# Fitting a helical minibinder to a TetR family protein

The site on this Rhodococcus TetR family regulator is largely helical, with aromatic and aliphatic side chains lying among acidic and hydroxyl groups. Covering nonpolar surface is generally favorable, but stripping water from a polar group costs energy unless it finds a new partner. A binder has to manage both in one shape.

Target sequence: MGADDRVAGGRSVERRRELVQAAAQVFVANGYANCGVADIVAALGVGHGTFYNYFTSKRDVLDAVVDRGFELIRERIVDDALGRSADLDEFFDRYRRIVDRMHELVRQEPELIRFVVFEAPSIDPVLIDRLLGVFGEFGDVAAEFLTSRVRSGDLPGAVDLEVAGEAMGSILLASAVFPLHGPATAEDLAAPLVDFLRSGIGGPVVAQP

Starting binder sequence: GITLEQAKAVIKMYLKKAFHFSEEEAEELMKVFDDPDPTDEKMDEFAKKVLKNLLEYYADPSGFPGLKERIDKIVKDVN

Predicted structure:
């Protein structure tokens, strides 16, 4: 009962994770401004002291929720293997799988993704720039690979490769921003969008006057 | 979790910052949310306009010749 208070003296990674998850659920359900530490601890069935062993404030746990969401997104889309692709076909096959992984993340963690994409930026606008930075990291990996293919002669070099990387990142971001509805747009367009990029980047160069 | 006005403000920020709409274009597109519960068809059209604008933005200055017709097919669903 109350005698097993080793939580205060024997905190675990699991308890912190549970608090972050409870906070995300409470924030999504009630709105960040409309709830507090009391709601978070009630949702997990713990006391206020347990919360303050891990976090100093409601804002501190908000930042942890956001960090977790950005880490999950980064893990799906920033992939060093993309930059080590053997050729353009493998590169675009990997990109297609990254798109699929992003969609899977949205299906697996809809509350967390909705919170970090929509609610967190409404609380602190700097958080939208941090999210855009995560997609920029992907764009940089893509641009570096494409630049190497121009140097090797496998890619004709008619395309601004940083712009191509940005386009690929923006398409991934769109898949995070537009959740599925009916014959829903992002998943139904993933293959055609990948084919569009493959044709535009890897296709024959058409000379312009 | 967030109010309608907060959600609209965030969506508009994405339109401008990531999807390259001007302020005027973003405001016009945001009129879909004058109805607080837009139909799935309206939301699908909204998403297709965003994707079309994104593809056109990156295609035009970068010299992706012949891709405009492909973009129109992607957005319209052939059939």
């Amino acid at each position: 009962m109350g005698a097993d208070d080793r939580v205060a003296g024997g905190r675990s990674v699991e308890r912190r994770r549970e608090l972050v998850q409870a906070a995300a659920q409470v924030f999504v359900a009630n709105g960040y401004a409309n709830c507090g530490v009391a709601d978070i601890v009630a949702a997990l069935g713990v006391g206020h002291g347990t919360f303050y062993n891990y976090f100093t404030s409601k804002r501190d746990v908000l930042d942890a929720v956001v960090d977790r969401g950005f880490e999950l997104i980064r893990e799906r889309i920033v992939d060093d293997a993309l930059g080590r692709s053997a050729d353009l076909d493998e590169f675009f096959d990997r990109y297609r799988r990254i798109v699929d992984r992003m969609h899977e993340l949205v299906r697996q963690e809809p509350e967390l993704i909705r919170f970090v994409v929509f609610e967190a930026p409404s609380i602190d606008p700097v958080l939208i720039d941090r999210l855009l930075g995560v997609f920029g990291e992907f764009g940089d990996v893509a641009a570096e690979f494409l630049t190497s293919r121009v140097r090797s002669g496998d890619l004709p070099g008619a395309v601004d490769l940083e712009v191509a990387g940005e386009a690929m990142g923006s398409i991934l971001l769109a898949s995070a921003v537009f959740p599925l509805h009916g014959p829903a747009t992002a998943e139904d367009l993933a293959a055609p969008l990948v084919d569009f990029l493959r044709s535009g980047i890897g296709g024959p160069v058409v000379a312009q006057p | 979790g967030i109010t309608l006005e907060q959600a609209k403000a965030v969506i508009k920020m994405y339109l401008k910052k990531a999807f390259h709409f001007s302020e005027e274009e973003a405001e016009e597109l945001m009129k879909v949310f004058d109805d607080p519960d837009p139909t799935d068809e309206k939301m699908d059209e909204f998403a297709k306009k965003v994707l079309k604008n994104l593809l056109e933005y990156y295609a035009d200055p970068s010299g992706f010749p012949g891709l405009k017709e492909r973009i129109d097919k992607i957005v319209k669903d052939v059939n």

All structures and binding effects here come from computation, not from measurement. Each candidate is compared with the parent sequence, the best design up to that point. The binder has 79 residues, so every residue numbered above 100 belongs to the target.

## 1. V10Q and S62D

Binder V10, in helix 1, rests against target F118, P121 and S122, while S62 grazes V159. With both replaced, predicted binding is reduced. No reliable pose emerges, so the new contacts are unknown. Polar glutamine may suit valine's largely nonpolar patch poorly, though the aspartate could also be responsible.

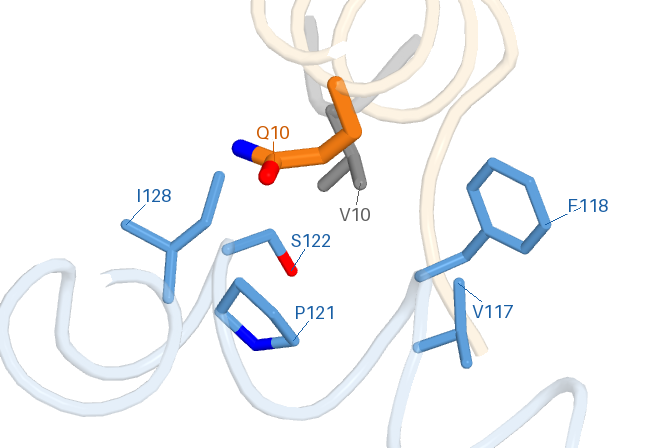
V10Q beside target F118, P121 and S122, with the old side chain gray, the new one orange and target residues blue. Only one of the repeated predictions is pictured each time, with dashes for its possible hydrogen bonds; the text goes by what most predictions agree on, which may be fewer bonds.

## 2. V10W and D44Q

The same valine becomes tryptophan, and binder D44, which only brushes target T185, becomes glutamine. This candidate comes out behind in the prediction and cannot be placed with confidence. Tryptophan may be too bulky for the space beside F118 and P121.

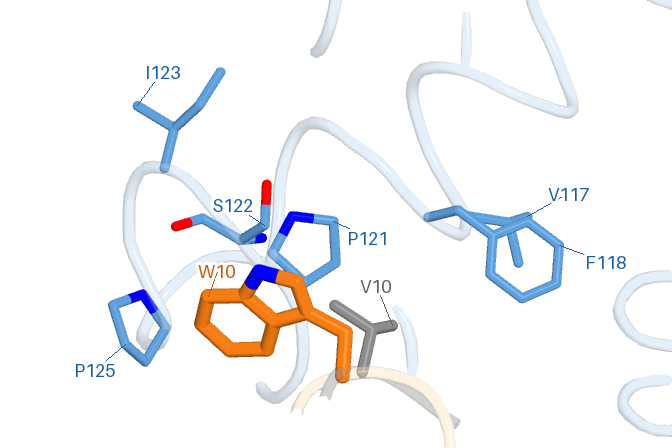
V10W, laid onto the parent's pose, near target F118, P121 and S122.

## 3. F19I and D44Y

Binder F19 lies against target L173 and A174, and D44 sits at the edge of T185. Predicted binding is essentially unchanged, and the parent sequence stays. I19 meets F178 instead, while Y44 contacts P183 and A184 and hydrogen-bonds to the P183 backbone. New contacts need not bring a net gain.

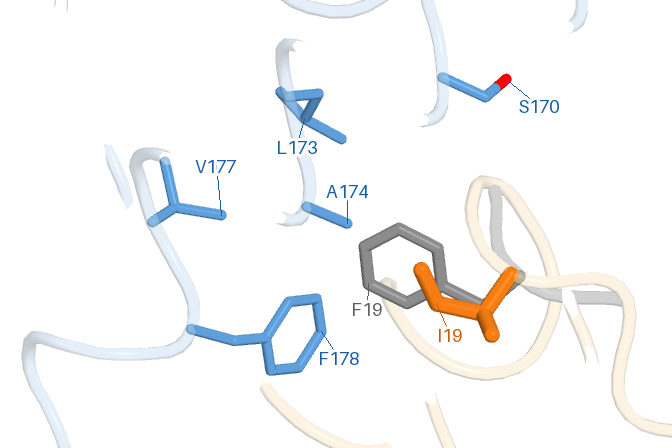
F19I with target L173, A174 and F178.

## 4. S62A

Binder S62, at the end of helix 3, makes only glancing contact with target V159. Alanine here is expected to help, and it enters the parent sequence. A62 lightly touches V159, D160 and V163, and nearby binder F64 gains contact with F196. These contacts explain little, but removing the hydroxyl may let this end of the helix settle more comfortably.

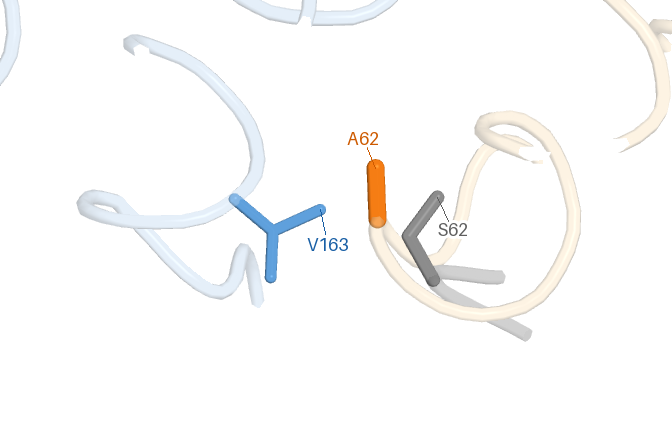
S62A next to target V163.

## 5. I2K and Y14W

Binder I2 touches target E119. Y14 hydrogen-bonds to the V117 backbone and nestles among V117, F118, I128 and L131. The candidate comes out about level in the prediction and is set aside. K2 has no lasting contact, whereas W14 keeps tyrosine's interactions and adds L132 and L173. Tryptophan appears to be an acceptable replacement, although the two substitutions could offset each other.

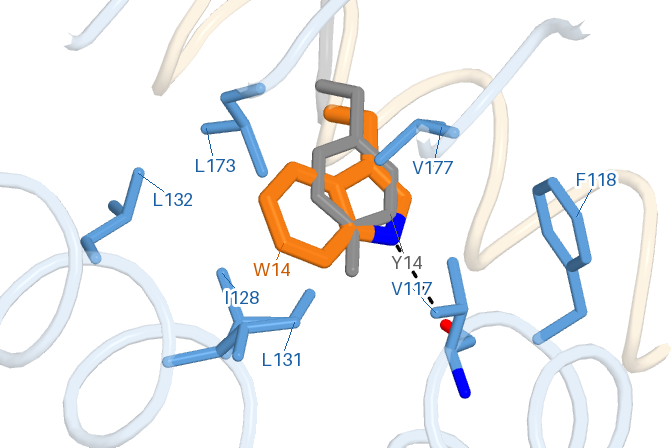
Y14W among target V117, F118, I128, L131, L132 and L173.

## 6. M13Y and A47I

Binder M13 covers target P125 and I128, and A47, in helix 3, touches F178. The modelled interface deteriorates. Y13 keeps I128 and hydrogen-bonds to D129 but loses P125, while I47 still meets F178. The new hydrogen bond may not repay the lost packing, or branched isoleucine may sit awkwardly in the helix.

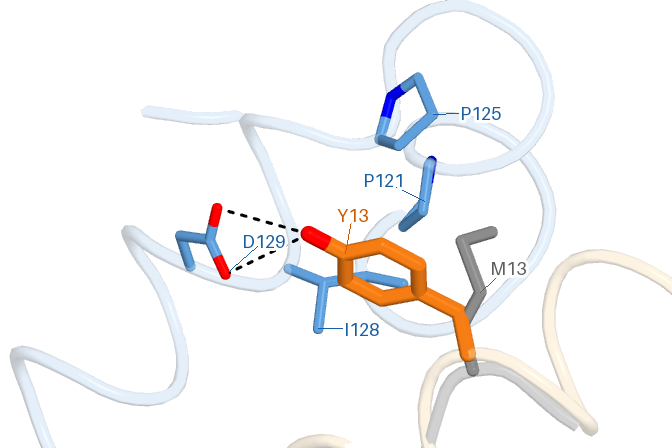
M13Y near target P125, I128 and D129.

## 7. I2Y and Y58N

Binder I2 contacts target E119. Y58, in helix 3, lies across V163, E166, A167 and S170, hydrogen-bonding to E166 and S170. Predicted binding is sharply reduced. Although Y2 adds R114 and F118, N58 retains only V163 and A167. The likely cause is that asparagine is too short to replace either the ring's surface or its hydroxyl's bonds.

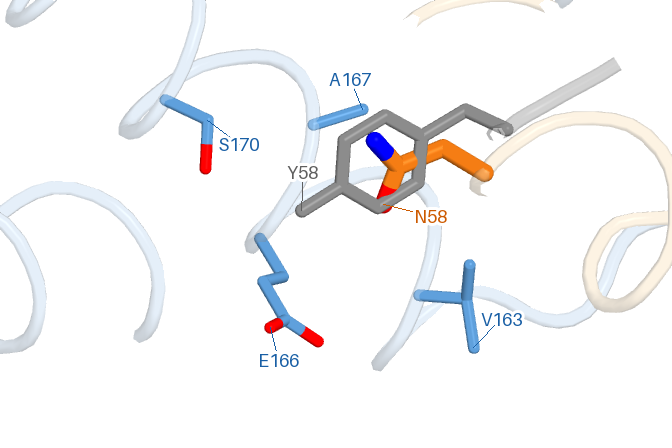
Y58N facing target V163, E166, A167 and S170.

## 8. Y14M

Binder Y14, bonded to the target V117 backbone and surrounded by F118, I128 and L131, is now changed alone. The substitution is expected to hurt. M14 touches only I128, and the hydrogen bond is gone. Taken with the tryptophan variant, this suggests that the site favors an aromatic ring carrying a hydrogen-bond donor over a merely hydrophobic chain.

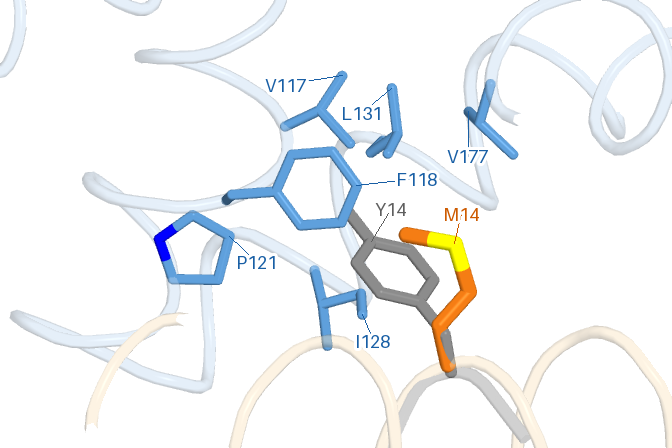
Y14M with target V117, F118, I128 and L131.

## 9. D40N and Y58F

Binder D40 has no stable target partner, while Y58 combines ring packing with hydrogen bonds to E166 and S170. The pair falls behind the parent in the prediction. N40 picks up P183, and F58 stays against V163, E166 and A167 but forms neither bond. Phenylalanine is tyrosine without its hydroxyl, so that group probably matters, though D40N may contribute.

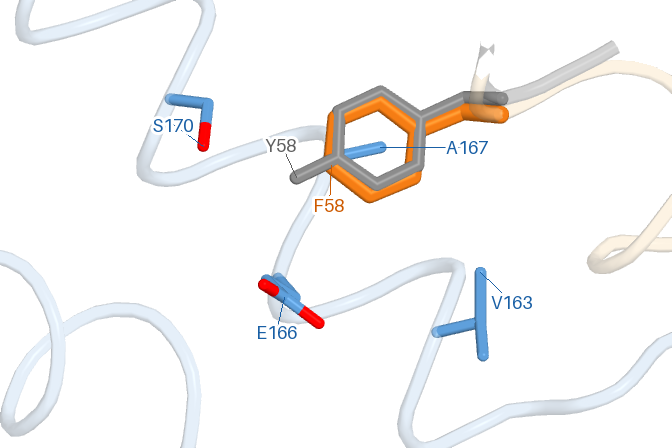
Y58F alongside target V163, E166, A167 and S170.

## 10. P61R and L67M

Binder P61 skims target D160 and V163, and L67, in helix 4, leans on F196. The modelled interface improves greatly, and both substitutions are carried forward. R61 settles against V163, and M67 reaches S199 as well as F196. Binder F64 gains V159 and A164, while some contacts elsewhere are lost. Removing proline may relax the end of helix 3, and flexible methionine may fit more closely, but their contributions cannot be separated.

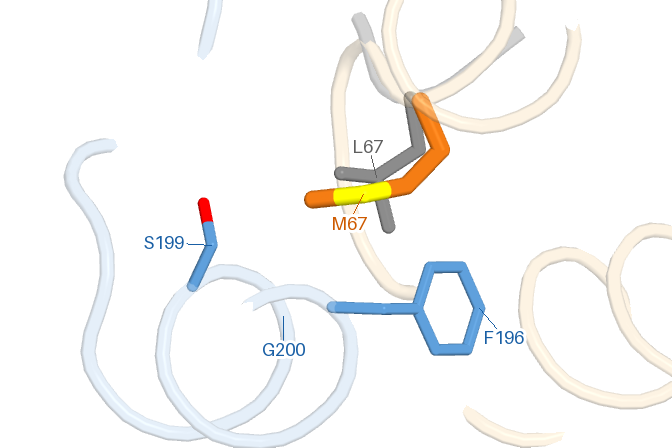
L67M beside target F196, S199 and G200.

## 11. A47F and D77L

In the current parent, neither binder A47 nor D77 keeps a steady hold on the target. Predicted binding is improved, making this the new parent sequence. F47 spans F178, H181, G182 and P183. L77, in helix 4, contacts L189 and P192, and its backbone hydrogen-bonds to T185, as does that of binder N79. Either or both side chains may help by burying more surface around this target loop, even though binder L54 loses S170 and I171.

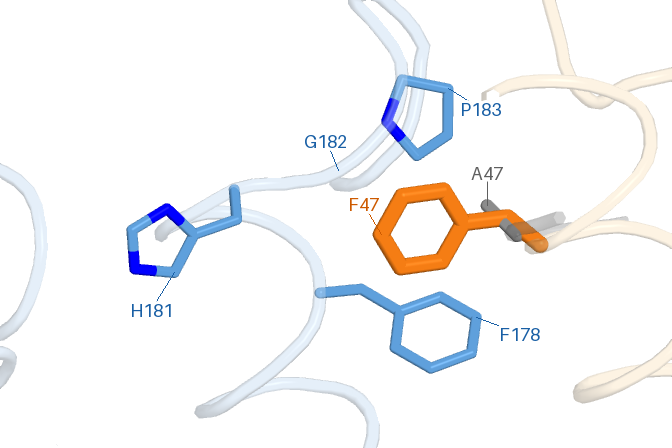
A47F with target F178, H181, G182 and P183.

## 12. V10Y and A59Q

Binder V10 sits against target F118, P121 and S122, and A59 against F196. Together these substitutions are expected to hurt. Y10 loses P121, and Q59 scarcely meets F196. Each larger replacement for V10 has accompanied a setback, which suggests limited room, but each has also come with a second substitution.

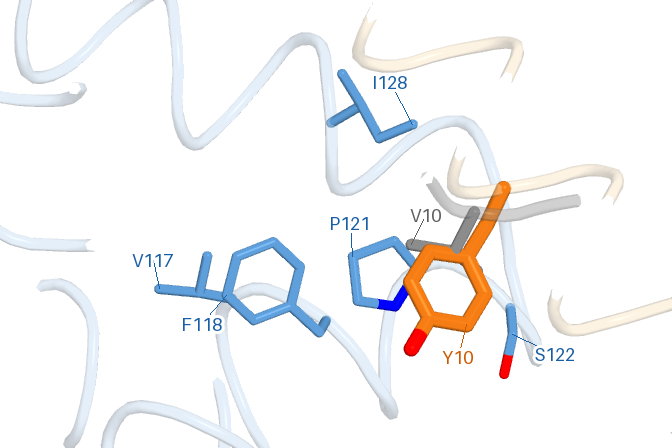
V10Y near target F118, P121 and S122.

## 13. L77I

Binder L77 contacts target L189 and P192 and bonds through its backbone to T185. Its isomer leaves predicted binding about the same, so leucine stays. I77 preserves these interactions and adds D188. The position seems to accept either aliphatic shape.

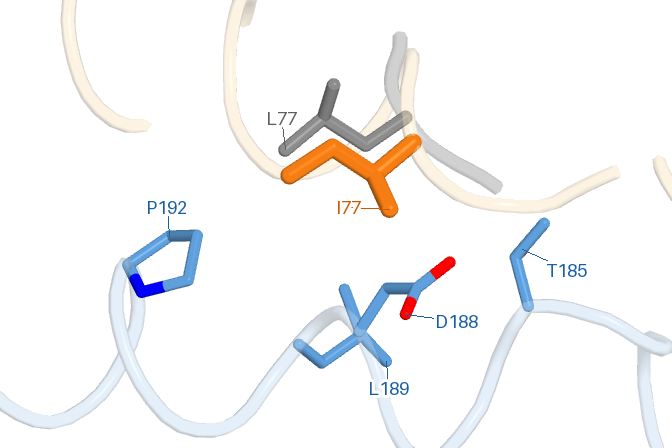
L77I among target T185, D188, L189 and P192.

## 14. L55M and M67V

Binder L55 fits among target I171, L193 and F196, while M67 covers F196 and S199. This candidate comes out far behind in the prediction. M55 keeps only F196, although V67 retains both partners. Binder F47 also loses H181, G182 and P183. Leucine's branched shape may be needed to seat helix 3, but valine, shorter than methionine and less suited to helices, may share the blame.

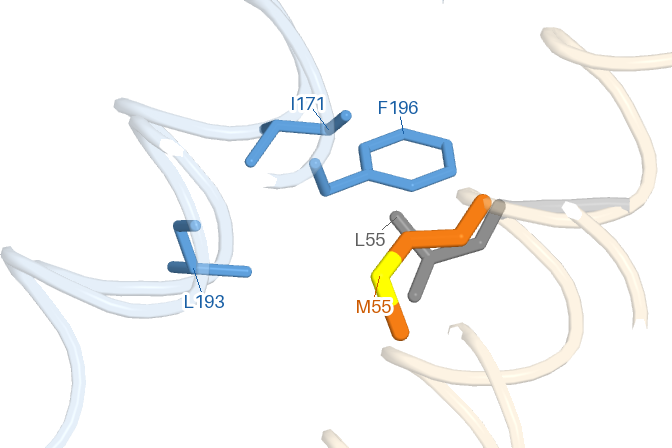
L55M with target I171, L193 and F196.

## 15. A62Q and F64S

Binder A62 touches target V163 and shares a backbone hydrogen bond with D160. F64, in the following loop, lies among V159, A164, F196, G200 and I201. With both changed, the modelled interface deteriorates. Q62 bonds to the D160 backbone and reaches G200, but S64 merely grazes S199 and G200. Vacating the ring's hydrophobic patch is the likelier cause.

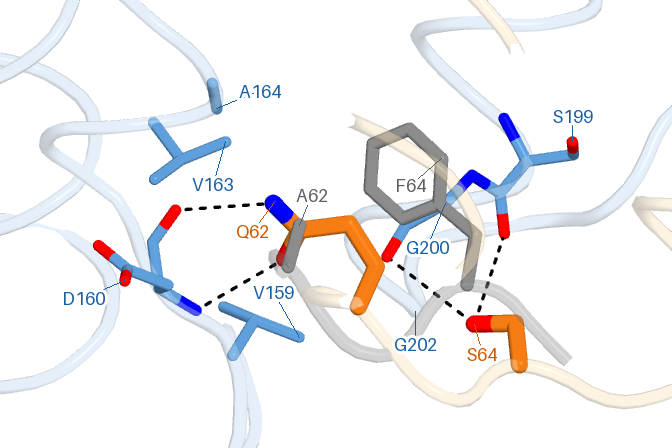
F64S and A62Q, with the old binder laid onto the new pose, near target V159, D160, V163, A164, S199 and G200.

## 16. K17H

Binder K17, in helix 1, forms a salt bridge with target D129. Histidine is expected to make little difference, and lysine is retained. H17 gives up the bridge and only brushes L132. The ion pair apparently contributes little, perhaps because water solvates the separated charges about as well.

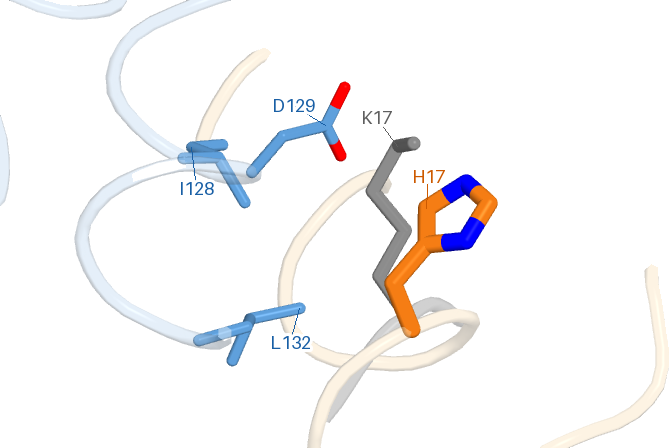
K17H beside target I128, D129 and L132.

## What the target wants from a binder

The best design is candidate 11, which carries A47F, P61R, S62A, L67M and D77L. It comes out far ahead of the start in the prediction, with a confidently modelled interface.

Final binder sequence: GITLEQAKAVIKMYLKKAFHFSEEEAEELMKVFDDPDPTDEKMDEFFKKVLKNLLEYYADRAGFPGMKERIDKIVKLVN

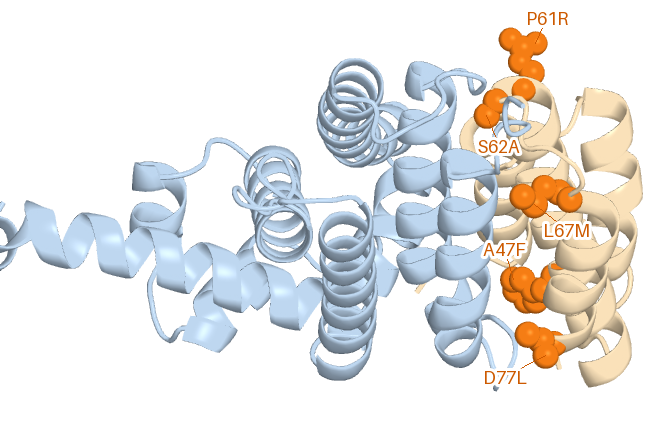
The final complex, with the target pale blue, the binder pale orange and side chains that differ from the start as orange spheres.

The predictions favor a broad hydrophobic face with well-placed hydrogen bonds. Binder position 14 suits tyrosine, or apparently tryptophan, bonded to the target V117 backbone. Position 58 suits tyrosine, whose hydroxyl can reach E166 and S170. Around target F196, the favored set is binder L55, F64 and M67, supported by I71 and I74.

Alanine is preferred to serine at position 62, the only gain traced to a single substitution. R61 with M67 is favored as a pair, as is F47 with L77, which extends coverage from target F178 to P192. Isoleucine serves about equally at 77, and the salt bridge from position 17 appears dispensable.

The predictions argue against methionine at 14. On the less direct evidence of paired substitutions, they also disfavor enlarging V10, removing the ring or hydroxyl of Y58, shrinking F64 to serine, and combining L55M with M67V or M13Y with A47I.